A binder for this anti-sigma factor antagonist from Succinivibrionaceae faces a mixed surface, where strands and neighboring helices place greasy side chains close to acidic and polar ones. Covering hydrocarbon is generally favorable, but burying a charged group is costly unless a partner replaces the water it loses.

Target sequence: MQVTTSKLENKTLFAIDGRIDATTAPQLENTMLGKTQEASEAVLVDFSNVEYISSAGLRTMLKLAKLCNSKKLALRLFGLKPNVLEVFKVSGFSGIIKINADLNEALSSL

Starting nanobody: QVQLQESGGGLVQPGGSLRLSCAASGTFSKLNTLGWYRQAPGKERELVASIYPPVAGAYAESVEGRFTISRDNVKNTLYLQMNSLKPEDTAMYYCRDKKDGSWGQGTQVTVSS

Here is the predicted structure of the unmutated complex.
Amino acid sequence: MQVTTSKLENKTLFAIDGRIDATTAPQLENTMLGKTQEASEAVLVDFSNVEYISSAGLRTMLKLAKLCNSKKLALRLFGLKPNVLEVFKVSGFSGIIKINADLNEALSSL
Amino acid sequence: QVQLQESGGGLVQPGGSLRLSCAASGTFSKLNTLGWYRQAPGKERELVASIYPPVAGAYAESVEGRFTISRDNVKNTLYLQMNSLKPEDTAMYYCRDKKDGSWGQGTQVTVSS
Repeated sequence: MQVTTSKLENKTLFAIDGRIDATTAPQLENTMLGKTQEASEAVLVDFSNVEYISSAGLRTMLKLAKLCNSKKLALRLFGLKPNVLEVFKVSGFSGIIKINADLNEALSSL
Repeated sequence: QVQLQESGGGLVQPGGSLRLSCAASGTFSKLNTLGWYRQAPGKERELVASIYPPVAGAYAESVEGRFTISRDNVKNTLYLQMNSLKPEDTAMYYCRDKKDGSWGQGTQVTVSS
């Protein structure tokens, strides 16, 4: 699993590649929460190369959402594959975390 | 799988400019995210810039404001315009289609006085 951090204008973009499970979630959490301390306007998360997410991964995304809320930053996930999106829906996380089909929709929702 | 060939690297003085090119053996999908990466000796390969469809550019903090990613769909080519080059930009540069996951051989950029 790899996570990359980029700037898109004044927004922070994380791109995740691979599996988010109990063994990979701690590194993902440390990177995203650390970089989000320095973020402004919005945090965008590219899920297009995420193959799998476990309950540990969902907790990590919830921690990110809590941090963004406390800093008054918008949070948008996008590009979720059908199997990953279903995990968010079944777990009720799609009602808590804003999810868009692609980057353009995420940006338009801001 | 698209085969990728990087070019345009070279030796340049600090503050100089280069434009890297990435030619594809097939047509880049207008829906794919493309990127430039670099690897300095003894370091891991790092993301430099990505272009999201249709033209949204995202940049590593270290190059924001100095580098510009773009694509030419007619020539089927991805570009990286590098301005205000610094010695720390010295690396082998690679292009990538993020959907296919393949890597080219790279093009060397050396920034030295």

All structures and binding outcomes here come from computation, not experiment. Numbering runs sequentially along each chain, not by an antibody scheme. Edits are always in the nanobody, and each mutant is compared with the parent sequence, the best design up to that point.

## Mutant 1

For the P53Y, P54V, Y59W and K98T variant, predicted affinity falls sharply. In the parent, the backbones of binder Pro53 and Tyr59 hydrogen-bond to target Asn104 and Lys7, respectively. The mutant cannot be placed reliably on the target. Removing both prolines may loosen CDR2, but no single edit can be blamed.

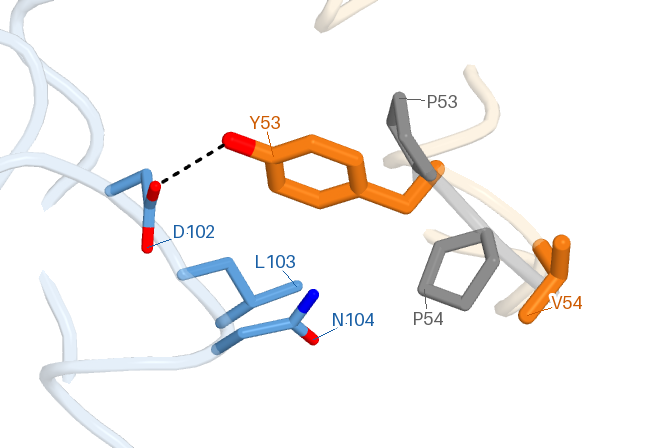
P53Y and P54V near target Asp102, Leu103 and Asn104, with old side chains gray, new ones orange and target residues blue. The close-ups each come from a single predicted structure, whose polar contacts are dashed; some don't hold up in repeat predictions, and the text doesn't count them.

## Mutant 2

Incorporating Y52L, P54T, Y59S and K98H is predicted to reduce affinity greatly. Binder Tyr52, in CDR2, lies against target Leu13, Phe78 and Leu103 and hydrogen-bonds to Asp46. Leucine offers neither a ring nor a hydroxyl, which may contribute, though the model finds no dependable binding mode.

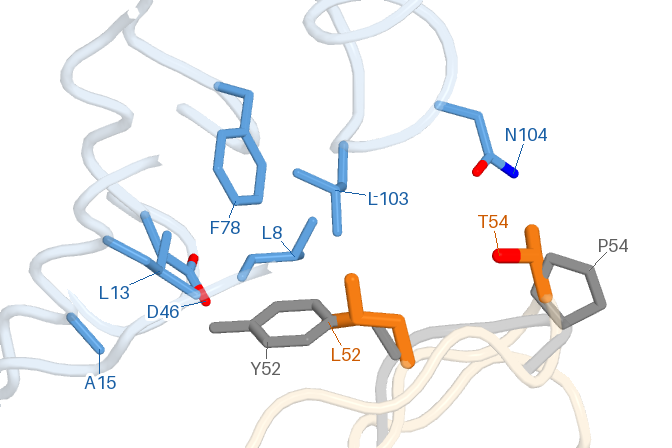
Y52L and P54T, overlaid on the earlier pose, near target Leu13, Asp46, Phe78 and Asn104.

## Mutant 3

On this prediction, L31E with K98R would make binding stronger. Binder Lys98, in CDR3, only grazes target Ala15 and Asn49. Arg98 forms salt bridges with target Asp17 and Asp46, plus hydrogen bonds to Ser48, Asn49 and the Ile16 backbone. Its broad guanidinium group can serve several acceptors at once. Position 31, in CDR1, has no lasting contact before or after, so arginine is the likelier cause. Both edits are carried forward.

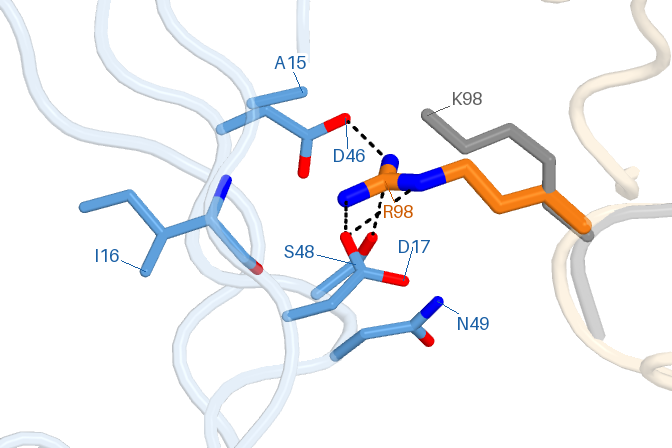
K98R among target Ile16, Asp17, Asp46, Ser48 and Asn49.

## Mutant 4

With G57F and R98H, computed binding comes out much weaker than for the parent sequence. Histidine is shorter than arginine and mostly neutral, so it probably cannot keep the salt bridges. Phenylalanine adds bulk where binder Gly57 skims target Lys7 and Leu8. The new placement is too uncertain to separate these effects.

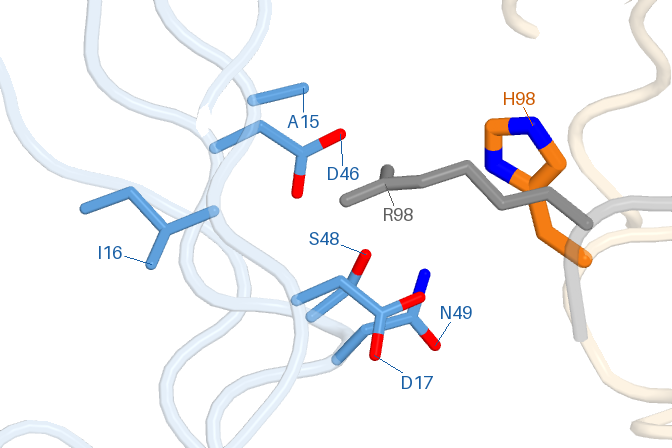
R98H beside target Asp17, Asp46, Ser48 and Asn49.

## Mutant 5

For the P53L and R98D variant, predicted affinity drops steeply. No trustworthy complex emerges, but a negative charge in place of binder Arg98 would be expected to repel target Asp17 and Asp46. Replacing Pro53 may also disturb the backbone bond to target Asn104.

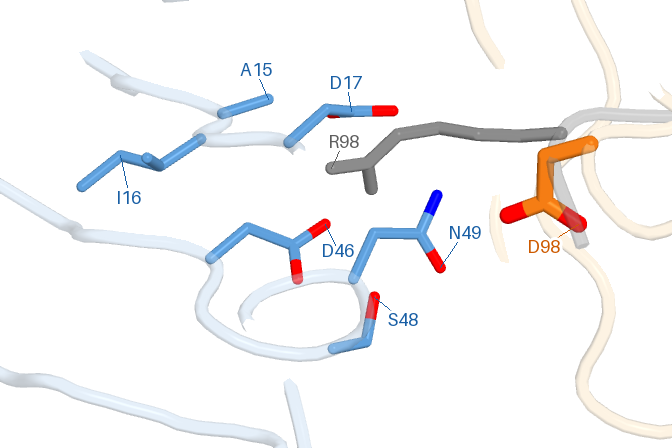
R98D, overlaid on the earlier pose, near target Asp17 and Asp46.

## Mutant 6

Incorporating A56I and G57S is predicted to boost affinity greatly. In CDR2, Ala56 scarcely reaches target Leu8 and Leu103, whereas Ile56 nestles against both, plausibly covering more hydrophobic surface. Ser57 only brushes Leu8.

The framework contacts shift too. Binder Tyr37 and Glu44 gain hydrogen bonds to target Asp17 and Gln2, respectively, and binder Glu61 no longer sits near the like-charged target Glu38. Binder Tyr59 and Glu64 lose their contacts with target Lys7. The gain may reflect this whole rearrangement, and both edits join the parent sequence.

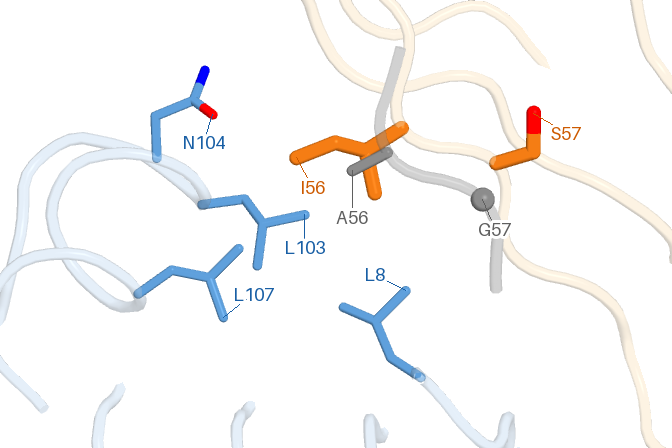
A56I and G57S near target Leu8, Leu103 and Leu107.

## Mutant 7

On this prediction, Y52P, P53M, Y59F and R98K would make binding far weaker. Lysine keeps the charge at binder position 98, but it made only glancing contact in the starting design. Proline removes the ring and hydroxyl that Tyr52 presents to the target. Both are plausible causes, though the mutant's position remains unresolved.

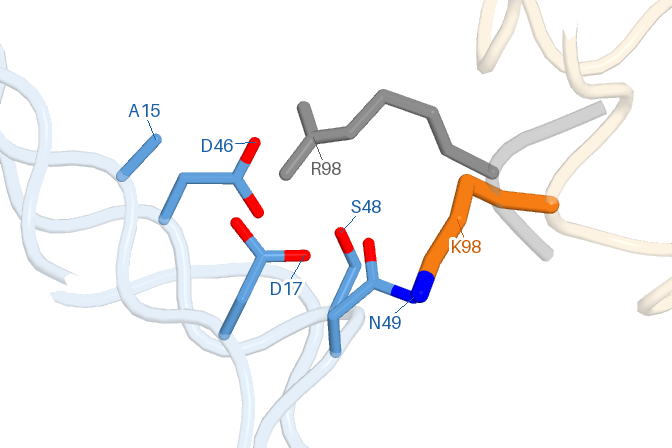
R98K, overlaid on the earlier pose, near target Asp17, Asp46 and Asn49.

## Mutant 8

With I56F and R98Q, modelled binding comes out far below that of the parent sequence. Neutral Gln98 gives up the salt bridges to target Asp17 and Asp46. Phe56 keeps target Leu103 but trades Leu8 for Asn104 and Leu107. Binder Tyr37 and Pro53 also lose their hydrogen bonds. Renewed contacts with target Lys7 apparently do not compensate.

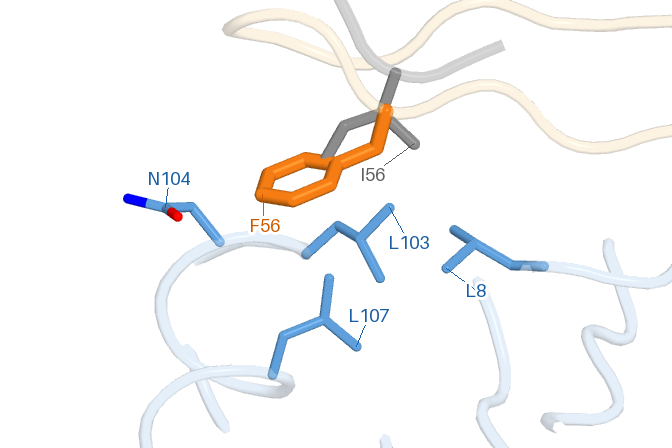
I56F among target Leu8, Leu103, Asn104 and Leu107.

## Mutant 9

For the Y52F and I56L variant, predicted affinity falls a long way. Phe52 retains the hydrophobic contacts with target Leu13, Phe78 and Leu103, but has no hydroxyl to offer Asp46. Leu56 touches target Leu8 and loses Leu103, while binder Tyr37 leaves target Asp17 and Arg98 loses its backbone bond to target Asn49. Even conservative edits can unsettle a polar network.

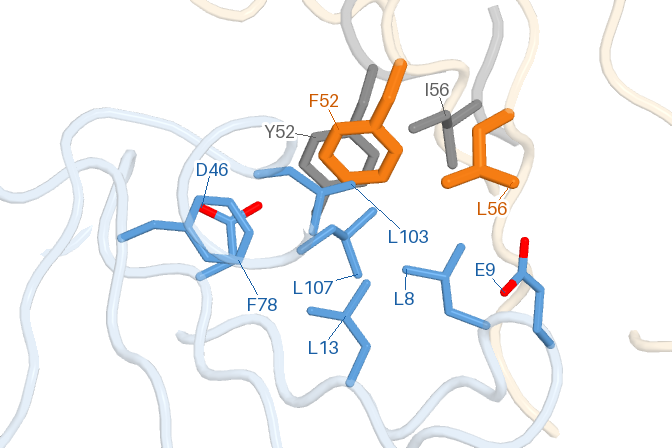
Y52F and I56L near target Leu8, Leu13, Asp46, Phe78 and Leu103.

## Mutant 10

Incorporating F28T, S29V, K30S and A58T is predicted to raise affinity. The CDR1 positions, 28 to 30, have no persistent target contact in either form. In CDR2, Ala58 grazes target Ser6 and Leu13, and Thr58 grazes only Ser6. Binder Tyr52 also loses contact with target Leu13. The contacts do not explain the gain. All four edits are carried forward.

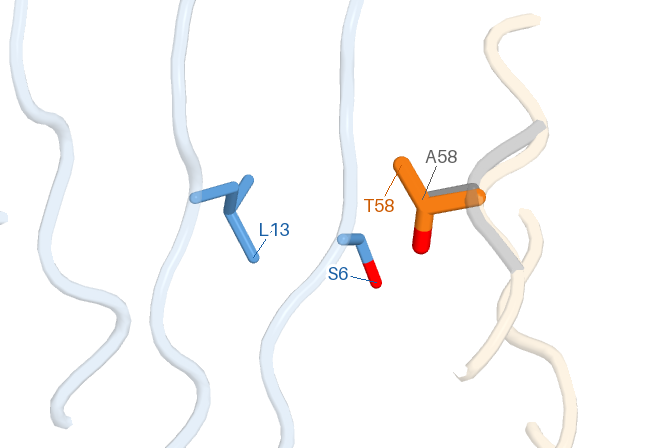
A58T beside target Ser6 and Leu13.

## Mutant 11

On this prediction, P54S, I56V, S57P and R98L would weaken binding greatly. Leucine cannot reproduce the salt bridge from binder Arg98 to target Asp46. Valine shortens the side chain spanning target Leu8 and Leu103, and relocating a proline may reshape CDR2. Without a reliable pose, these remain inferences.

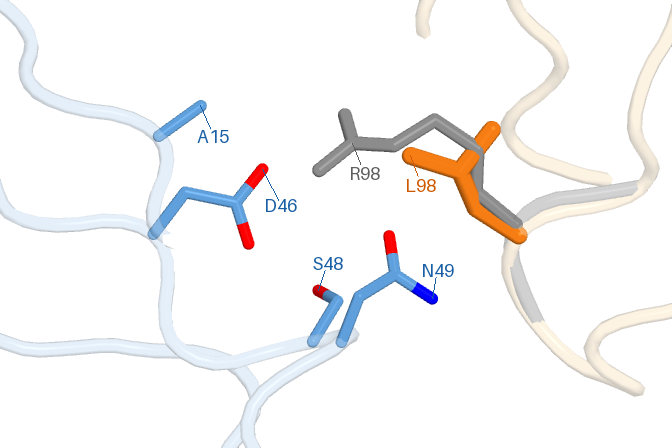
R98L, overlaid on the earlier pose, near target Asp46, Ser48 and Asn49.

## Mutant 12

With P54Q and R96S, computed binding comes out weaker than for the parent sequence. Arg96, in CDR3, forms a salt bridge with target Asp17 and rests against Asn49, whereas Ser96 holds no steady contact. Gln54 meets target Asn104 more fully than proline does, but binder Pro53 loses its bond there. At target Asn49, binder Tyr37 gains a hydrogen bond and Arg98 loses one. The missing charge pair is a likely contributor.

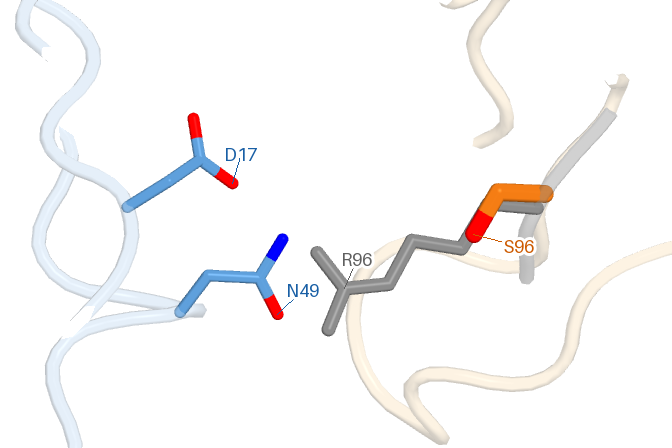
R96S near target Asp17 and Asn49.

## Mutant 13

For the Y52R and R96S variant, predicted affinity falls sharply, and the complex is poorly defined. Arginine at binder position 52 might seem a match for target Asp46, but it would also bring charge against Phe78 and Leu103. Since R96S accompanies a smaller loss in the previous mutant, Y52R probably adds a cost.

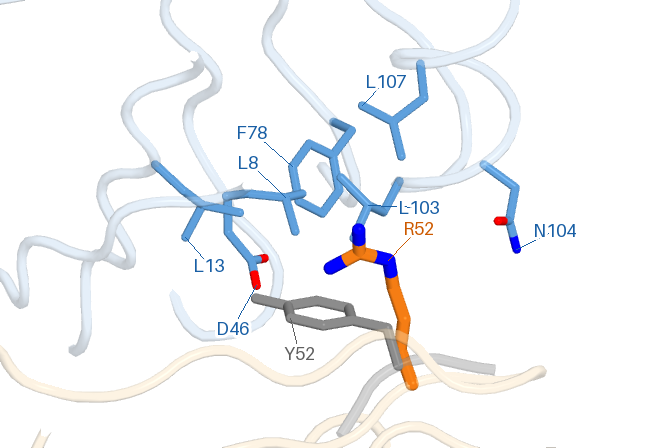
Y52R, overlaid on the earlier pose, near target Asp46, Phe78 and Leu103.

## Mutant 14

Incorporating S57P, T58S, Y59W and R98N is expected to reduce affinity markedly. Asparagine lacks the reach and charge that binder Arg98 brings to target Asp46. Proline could distort the stretch leading to binder Tyr59, whose backbone now bonds to target Ser6. The model yields no credible arrangement to test either idea.

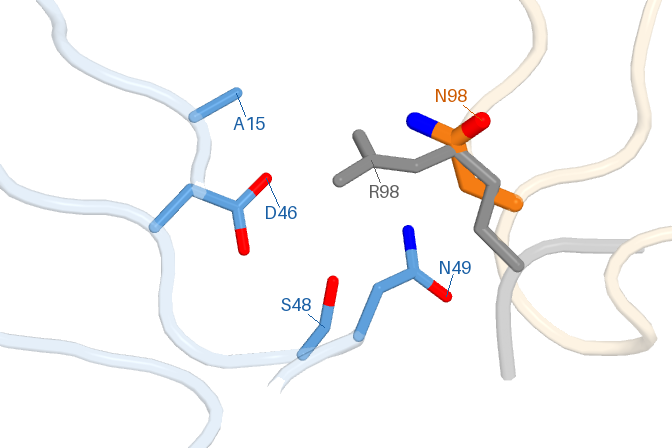
R98N beside target Asp46, Ser48 and Asn49.

## Mutant 15

On this prediction, I56L with Y59Q would leave binding about the same. Leu56 keeps target Leu103 but loses Leu8. Gln59 preserves the bond to target Ser6, which needs only the binder's backbone, and binder Glu61 gains a backbone bond to target Thr5. Leucine's tolerance here suggests that Y52F drives much of the loss in mutant 9, although the other residues differ. The parent sequence is retained.

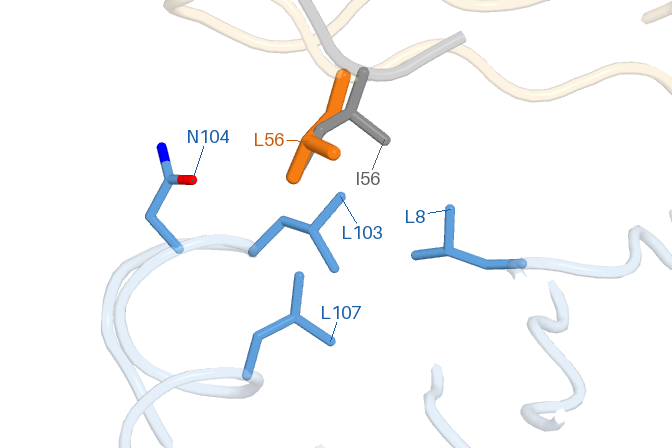
I56L near target Leu8 and Leu103.

## Mutant 16

With Y52N and Y59H, modelled binding comes out much weaker than for the parent sequence. Asn52 still touches target Leu103 but loses Asp46 and Phe78. His59 keeps the backbone bond to target Ser6, and new contacts join binder Thr58 to target Leu13 and binder Glu61 to target Thr5. Position 52 is therefore the likelier cause, with asparagine apparently too short to do tyrosine's job.

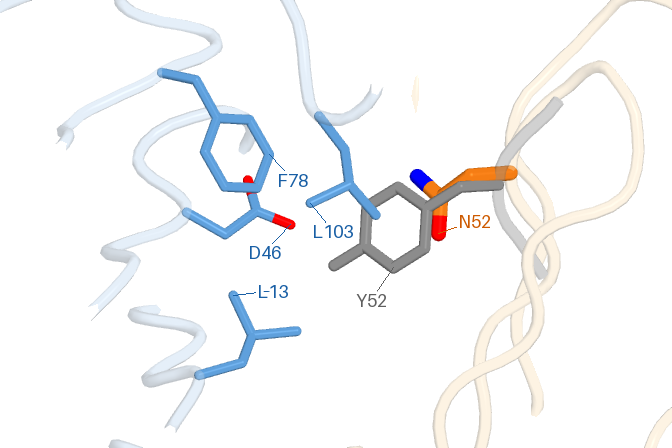
Y52N near target Leu13, Asp46, Phe78 and Leu103.

## What this target wants

The best design overall is mutant 10, carrying F28T, S29V, K30S, L31E, A56I, G57S, A58T and K98R. Its interface is confidently modelled, and it is predicted to bind far more strongly than the starting nanobody.

Final sequence: QVQLQESGGGLVQPGGSLRLSCAASGTTVSENTLGWYRQAPGKERELVASIYPPVISTYAESVEGRFTISRDNVKNTLYLQMNSLKPEDTAMYYCRDRKDGSWGQGTQVTVSS

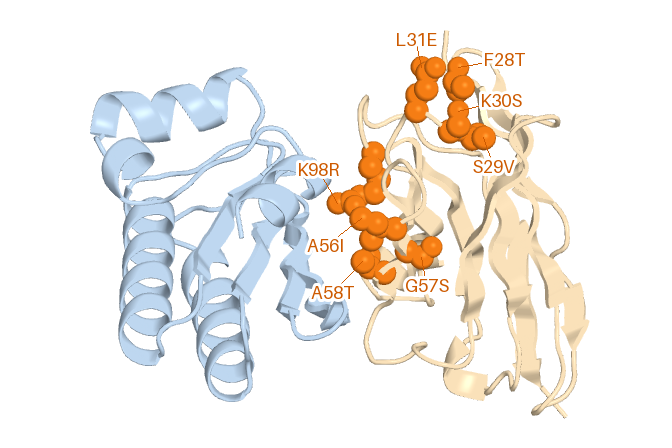
The final complex, with the target pale blue, the binder pale orange and side chains that differ from the start as orange spheres.

The predictions favor arginine at binder positions 96 and 98, facing target Asp17 and Asp46, respectively, with Asn49 alongside. They favor tyrosine at binder position 52, its ring against target Phe78 and Leu103 and its hydroxyl available to Asp46. Binder position 56 suits a medium-sized aliphatic side chain, with isoleucine reaching both target Leu8 and Leu103.

The binder's framework supports these contacts: Tyr37 meets target Asp17, Glu44 meets Met1 and Gln2, Leu47 meets Thr4, and Glu61 pairs with Lys35. Binder Pro53 and Tyr59 contribute through their backbones, and position 59 appears to allow some variation.

The predictions disfavor replacing Tyr52 or either arginine, placing an acid opposite the target's aspartates, and removing or adding prolines in CDR2. Because every mutant combines edits, these preferences are inferred from recurring patterns, and no single substitution is tested alone.